The target is phosphoribosyl-ATP pyrophosphatase from Gammaproteobacteria, an enzyme of histidine biosynthesis, and the sequence here may be one domain of it. The site is a mostly helical surface bearing acidic, basic and hydrophobic side chains.

Target sequence: MNKEITFLINLEKIINERQKNPVDLSYTAQLFKAGKKRIAQKVGEEGVELAIAGATGSRDEIIDESADLLYHLLVLLADQKISLSDISKRLEGRNKKIKQNV

The binder is an antibody Fv with heavy (HC) and light (LC) chains, starting as: VH: EVQLQQSGAELVKPGSSVKISCKTSGDTSKRYVFNWVKQSHGKSLEWIGNIRRGLGYARYNQKFKGKATLTVDKSSSTAYIQLNSLTSEDSAVYYCARTPKPTYLGDEQGDIYWGQGTTLTVSS VL: DIVMTQSPASLSASVGDTVTITCRASEFLIGFLTWYQQKQGGSPQLLVYATSNLADAVPSRFSGSGSGTQFSLKINRLQPEDFGTYYCQHLDYYSWAFGGGTKLEIK

This is the structural model for those sequences.
């Protein structure tokens, strides 16, 4: 696991800390205060931006929109008390089923 | 330095259409968005909509759907607003403004640049 | 749709006065609260971004504050060059909302 992928774990920690100890004018704190419907709206909006970038954008545009979507996904998960570990375990479980069937 | 240059003043007849341009120069960012704003004489600023430079996808204030069409020419870094079925109520100064798409870090928040404005007069 | 309600609509004050302009959002804001100054015949000029940060070359007698739905711009020791119209704005990438403006006239 290289350090760039490990940063997603660190980003999750930063988001969780901002949820517990909000900082004035923090975008993350504003998202949590706005609530789950507004957070879900932001995930949907960034999902559309990434879809458009994937269809017609450059490599850099795809990377940027992917980063924006990942960030808002992590906020949504934190708001619902779900971790990256929970997601990884679900995906790993699915992959193990494929391996058993082969 | 980022600069936005708008096309010149327009005097047009009711019922016609007009297309106003906004060209950026000196901009090193790829994450910027063109926003269009209307200001009638003596009135407040009204947001019309925006369009992202690279993606060409436009968003509109509901009030301006059907009146305004936003486009962008990626190769020339120029955004356009087309206004249709003009009436005297469309007489205003039209501004373009360029903002970045922000990240969760809040960087580039002060990176907002305005064009000089384009006066549109619809005369009967 | 976020509505920004700005007050007062107009304000007369003397040189040296301290004035406060307020802006109320119809919903809790996600994004940035921005203040502009507009002189007659000119484009809006950025004054304050992200609620409280002064734009380049803006005098320290200007200050912005607030959070949530309530925001204000304060001008200390009002100067003759401060005459003009002031606008608050919710700057969200997906939509913008402007206040109605405050016309500041110097007695």
């Amino acid at each position: 696991m290289n350090k760039e992928i490990t940063f997603l774990i660190n980003l999750e920690k930063i988001i969780n800390e901002r949820q517990k100890n909000p900082v004035d004018l923090s975008y993350t704190a504003q998202l949590f205060k706005a609530g789950k419907k507004r957070i879900a709206q932001k995930v949907g909006e960034e999902g559309v931006e990434l879809a458009i970038a994937g269809a017609t954008g450059s490599r850099d545009e795809i990377i940027d929109e992917s980063a924006d979507l990942l960030y808002h996904l992590l906020v949504l998960l934190a708001d619902q008390k779900i971790s990256l570990s929970d997601i990884s375990k679900r995906l790993e479980g699915r992959n193990k089923k494929i391996k058993q069937n082969v | 330095e980022v600069q936005l240059q708008q096309s010149g003043a327009e005097l047009v007849k009711p019922g016609s259409s007009v297309k106003i341009s906004c060209k950026t120069s000196g901009d090193t960012s790829k994450r910027y968005v063109f926003n269009w704003v209307k200001q009638s004489h003596g009135k407040s600023l009204e947001w019309i909509g925006n369009i992202r430079r690279g993606l060409g996808y436009a968003r509109y204030n509901q009030k301006f759907k059907g009146k305004a069409t936003l486009t962008v020419d990626k190769s020339s870094s120029t955004a356009y607003i087309q206004l249709n079925s003009l009436t005297s109520e469309d007489s205003a100064v039209y501004y373009c403004a360029r903002t970045p798409k922000p990240t969760y870090l809040g960087d580039e928040q002060g990176d907002i640049y305005w064009g000089q404005g384009t006066t549109l007069t619809v005369s009967s | 749709d976020i509505v920004m309600t700005q007050s007062p609509a107009s304000l007369s004050a003397s040189v040296g006065d301290t004035v406060t302009i307020t802006c109320r959002a119809s919903e809790f804001l996600i994004g940035f609260l921005t203040w502009y100054q507009q002189k007659q015949g000119g484009s809006p000029q950025l004054l304050v971004y992200a609620t409280s940060n002064l734009a380049d070359a803006v005098p320290s007698r200007f200050s912005g504050s607030g959070s949530g739905t309530q925001f204000s711009l304060k001008i200390n020791r009002l100067q003759p060059e401060d005459f003009g119209t002031y606008y608050c704005q919710h700057l969200d990438y997906y939509s913008w909302a402007f206040g109605g403006g405050t016309k500041l006239e110097i007695k």

Numbering runs sequentially along each chain. Binder residues carry an HC or LC prefix, and bare residue names belong to the target. Every structure and binding outcome here is a computer prediction, not a measurement. Each step is compared with the parent sequence, the best design up to that point.

What does HC R52L, in CDR-H2, do to binding?

Prediction: The variant is expected to be a stronger binder and becomes the parent sequence. Arginine forms salt bridges with E49 and E65, which leucine only grazes. However, HC L55 gains packing on E65, HC Y57 gains it on E49, and framework HC K74 pairs with E61, while some packing elsewhere is lost. The rearranged neighbours may more than repay the missing bridges.

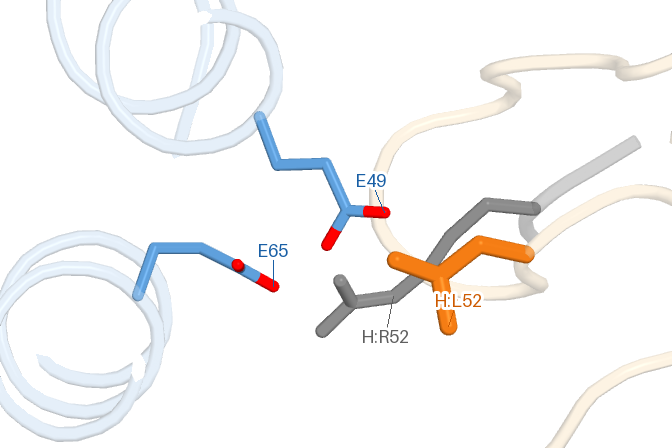
HC R52L beside E49 and E65, with the old side chain gray, the new one orange and target residues blue. Here and below, any dashes link polar atoms that lie close in one sampled model; only those that persist from model to model count as bonds in the text.

What happens with HC Y32D in CDR-H1 and HC P100Y in CDR-H3?

Prediction: Predicted affinity is higher, and both replacements are carried forward. Neither position holds a steady contact before or after, so direct contacts do not explain the gain. Elsewhere, HC K30 bridges to D60 and HC L55 regains I52, while HC R31 stops packing on D64. A change in loop shape is one possible cause.

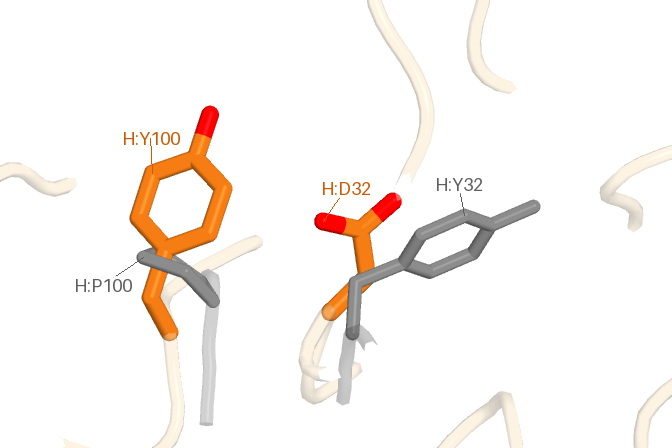
HC Y32D and HC P100Y, with no target residue close enough to draw.

How do HC Y104N and HC L105Y in CDR-H3 fare alongside LC G31N in CDR-L1?

Prediction: This design is predicted to bind more weakly, so the parent sequence stays. HC Y104 packs on Y27, D68, Y71 and H72 and makes a backbone hydrogen bond to R18, whereas asparagine holds no lasting contact. HC Y105 adds Y71 to leucine's contact with L11, and LC N31 keeps the backbone bond to Q30. Losing the broad ring at HC 104 seems the likeliest cost.

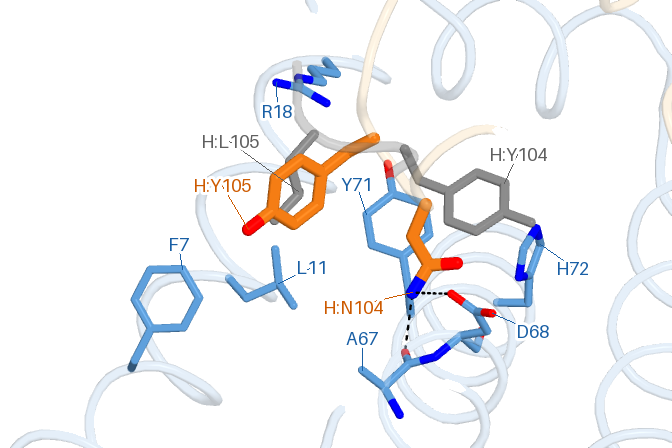
HC Y104N and HC L105Y with target residues including L11, R18, D68, Y71 and H72.

What if HC Y104N comes with HC R59G in CDR-H2 and LC Y94S in CDR-L3?

Prediction: The result is a far poorer predicted binder and is set aside. Glycine loses arginine's salt bridge with E49, and HC N104 retains only Y71. Serine hydrogen-bonds to K42 and E45, replacing tyrosine's packing on them and its bond to E46. All of these side chains shrink, and the damage may be shared.

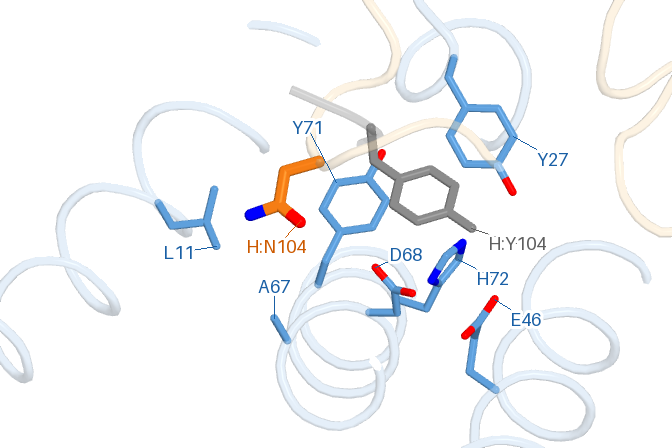
HC Y104N with target residues including Y27, D68, Y71 and H72.

How does the binder respond to HC G54Q in CDR-H2 with LC Y93F in CDR-L3?

Prediction: Predicted affinity is lower, and neither is kept. Glutamine packs on E61, which glycine hardly reaches, but HC L55 loses I52. Phenylalanine still lies against E49 but lacks the hydroxyl that hydrogen-bonds to it. Either that lost bond or reduced loop flexibility could be responsible.

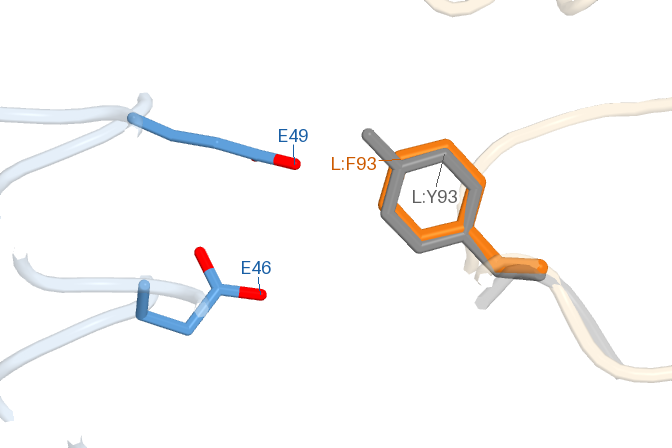
LC Y93F beside E46 and E49.

What comes of HC L55A in CDR-H2 plus LC I30L in CDR-L1?

Prediction: The pair is predicted to be very harmful and is dropped. HC L55 covers E49, I52, A53 and E65, while alanine just brushes I52 and E61. At LC 30, leucine keeps Q30, L31, R38 and K42 but misses isoleucine's contacts with Y27 and A34. Both size and branching may matter for hydrophobic fit.

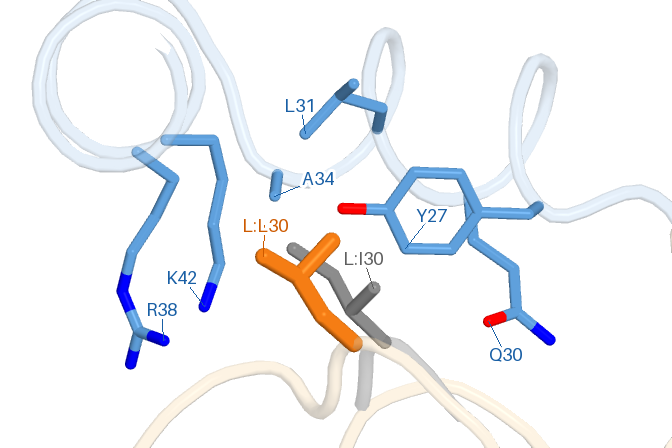
LC I30L among Y27, Q30, L31, A34, R38 and K42.

Where do HC K30S in CDR-H1, LC F32Y in CDR-L1 and LC Y94D lead?

Prediction: The design is predicted to bind more tightly and becomes the parent sequence. HC S30 gives up lysine's packing and salt bridge with D60, and LC 32 has no steady contact either way. LC D94 trades tyrosine's contacts with E45 and E46 for a salt bridge with K42, despite the like charge of nearby E45. That bridge is a plausible contributor, though this step cannot separate the replacements.

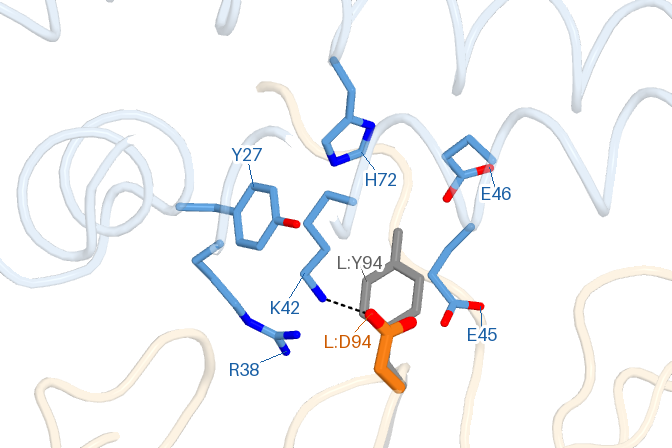
LC Y94D with target residues including K42, E45 and E46.

What is the effect of HC K101D with HC L105M, both in CDR-H3?

Prediction: Predicted affinity is much lower, and the parent sequence stands. No reliable bound arrangement emerges, so the new contacts are unknown. In the parent, HC K101 bridges to E46, E49, E65 and D68, while HC L105 packs on L11 and Y71 and bonds to R18 through its backbone. Aspartate would probably be repelled by that acidic cluster, although methionine may also contribute.

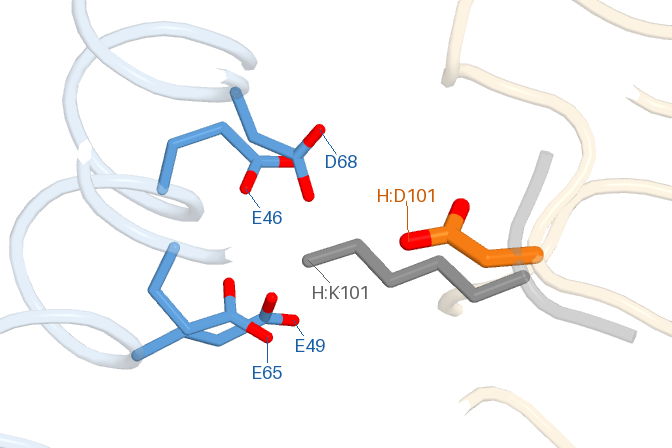
HC K101D with E46, E49, E65 and D68.

How does HC G54N perform together with LC F28S and LC I30W in CDR-L1?

Prediction: This variant is expected to be a much weaker binder and is not kept. Asparagine gains packing on E61, but serine loses phenylalanine's hold on Q30, K33 and A34. Of isoleucine's partners, tryptophan keeps only A34 and R38, suggesting it is too bulky to nestle in. CDR-H3 contacts shift too, with HC L105 leaving L11 and Y71.

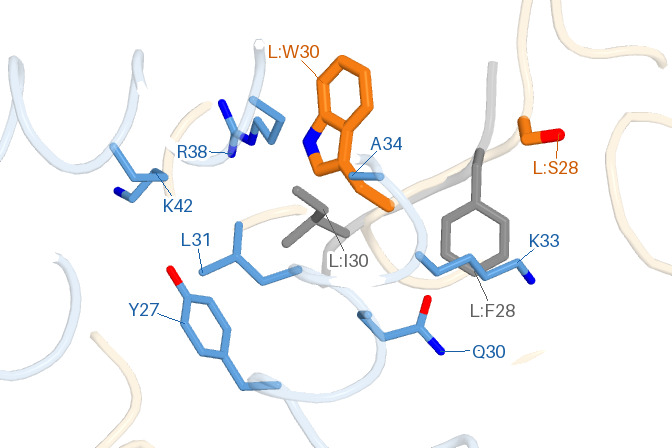
LC I30W and LC F28S with Y27, Q30, L31, K33, A34, R38 and K42.

What follows from combining HC S30K, HC L55N and HC Y104N?

Prediction: The combination is predicted to bind far more weakly, leaving the parent sequence in place. Lysine gains a salt bridge with D64, which serine scarcely meets. HC N55 loses leucine's packing on E49, A53, E61 and E65. HC N104 packs only on Y71, with a backbone bond to it, giving up Y27, D68, H72 and a hydrogen bond to E46. The added bridge apparently cannot offset so much lost surface.

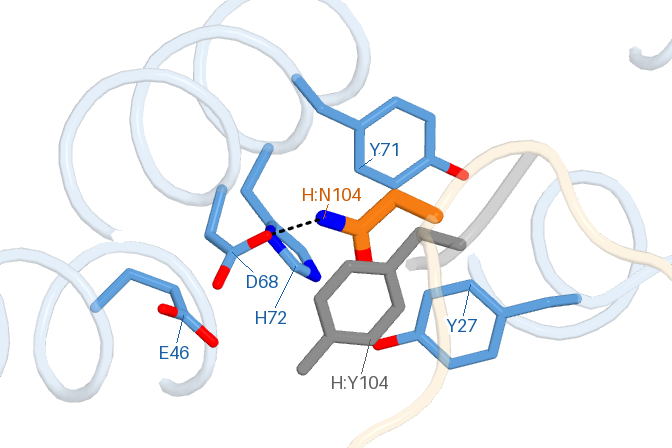
HC Y104N with Y27, E46, D68, Y71 and H72.

What does HC Y104Q do by itself?

Prediction: It is a poorer predicted binder and is discarded. Glutamine still packs on Y27, D68, Y71 and H72, but its hydrogen bond goes to D68 instead of E46, and HC L105 loses Y71. This isolated replacement suggests that a flat ring fills the space better than a flexible amide touching the same residues.

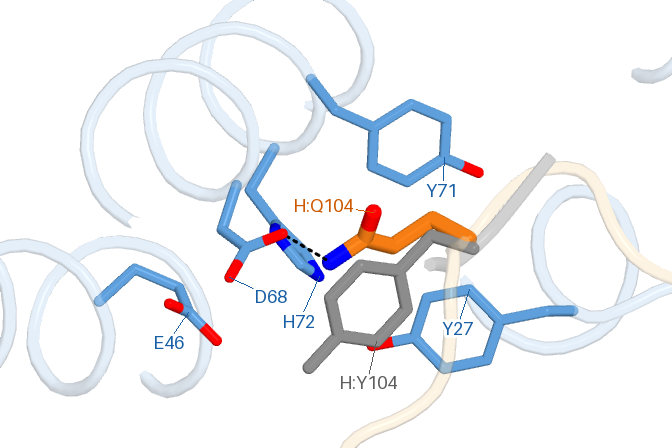
HC Y104Q with Y27, E46, D68, Y71 and H72.

What about HC L55K, LC I30L and LC Y93K together?

Prediction: Predicted affinity falls steeply, and none is retained. The complex cannot be modelled with confidence, so no new contacts can be read. Lysines might seem suited to nearby E49, but they displace leucine's packing and tyrosine's hydrogen bond. Charge may be a poor substitute for fit, though LC I30L could share the blame.

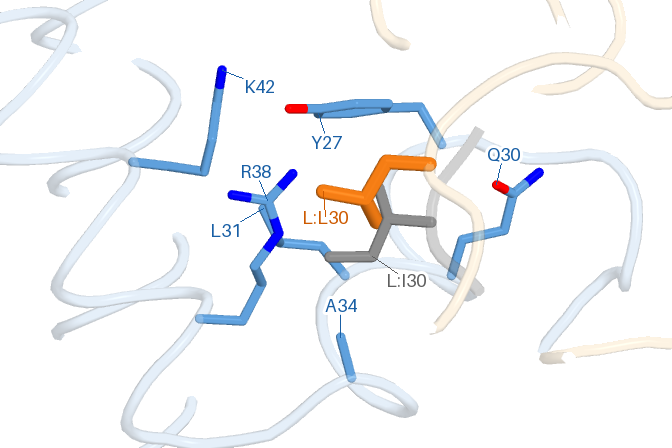
LC I30L with Y27, Q30, L31, A34, R38 and K42.

How do HC Y100G, HC L105G and LC D94Y play out?

Prediction: The set is predicted to be harmful, so the parent sequence is unchanged. HC 100 has no steady contact in either form. HC G105 loses the packing on L11 and Y71 and the bond to R18. LC Y94 packs on K42, E45 and E46 and hydrogen-bonds to E46, but forfeits the K42 salt bridge, and HC Y104 loses its own bond to E46. The glycines may also loosen CDR-H3.

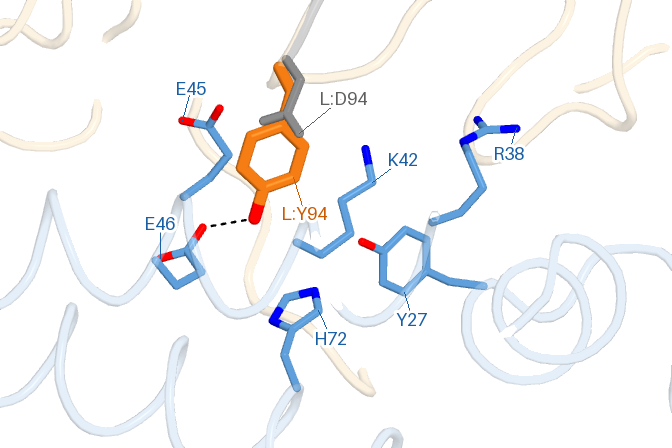
LC D94Y with target residues including K42, E45 and E46.

What does HC P102I, in CDR-H3, bring on its own?

Prediction: The replacement is predicted to be harmless but no real help, and it is not adopted. Proline skims D68, whereas isoleucine packs on Y27. An extra hydrophobic contact need not improve a design.

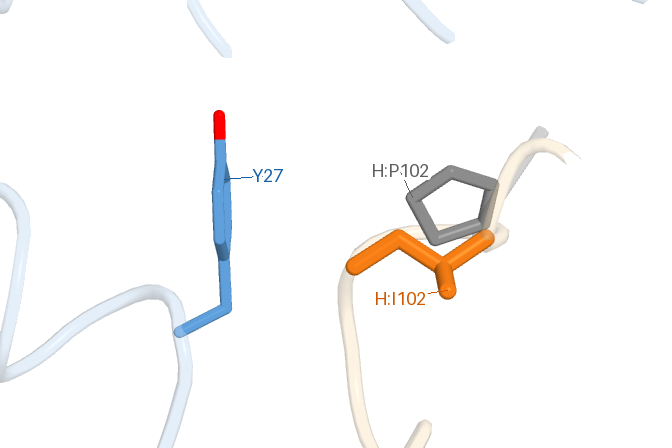
HC P102I beside Y27.

What if HC P102I is paired with LC D94Y?

Prediction: The design is expected to be a weaker binder, and the parent sequence remains. Here isoleucine makes no steady contact. Tyrosine packs on K42 and E45 and hydrogen-bonds to E46, replacing aspartate's salt bridge with K42. Since HC P102I alone is about neutral, the loss probably comes from LC D94Y.

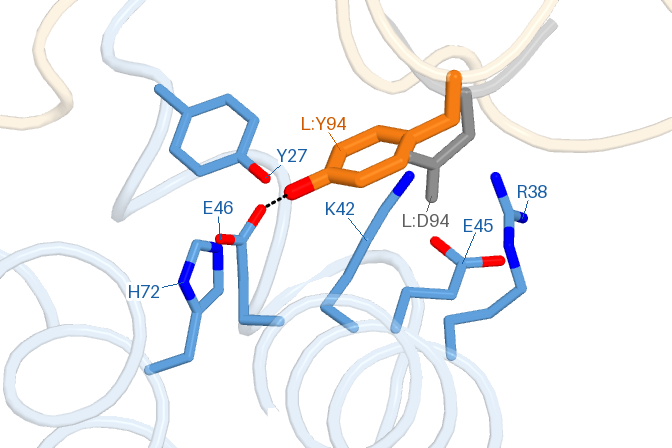
LC D94Y with target residues including K42, E45 and E46.

The best design overall carries HC K30S, HC Y32D, HC R52L, HC P100Y, LC F32Y and LC Y94D. It is a far better predicted binder than the start, and its interface is modelled with moderate confidence.

Final sequence: VH: EVQLQQSGAELVKPGSSVKISCKTSGDTSSRDVFNWVKQSHGKSLEWIGNILRGLGYARYNQKFKGKATLTVDKSSSTAYIQLNSLTSEDSAVYYCARTYKPTYLGDEQGDIYWGQGTTLTVSS VL: DIVMTQSPASLSASVGDTVTITCRASEFLIGYLTWYQQKQGGSPQLLVYATSNLADAVPSRFSGSGSGTQFSLKINRLQPEDFGTYYCQHLDYDSWAFGGGTKLEIK

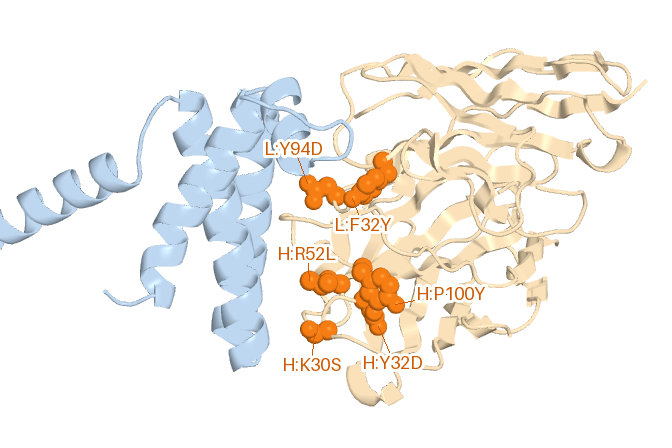
The final complex, with the target pale blue, the binder pale orange and side chains that differ from the start as orange spheres.

For this target, the predictions favor positive charge facing the acidic surface: HC K101 among E46, E49, E65 and D68, supported by HC R31, HC R59 and HC K74. Leucine nevertheless does better than arginine at HC 52. The basic K42 is met by acids at LC 92 and LC 94, while the hydroxyl of LC Y93 bonds to E49.

They also favor well-fitted packing: tyrosine at HC 104 against Y27, D68, Y71 and H72, leucines at HC 55 and HC 105, tyrosine at HC 57, and LC F28 and LC I30 around Q30 and A34. They weigh against an acid at HC 101, an amide at HC 104, tyrosine at LC 94, and shrinking, reshaping or charging the hydrophobic anchors, although most of those replacements are tested only in combination.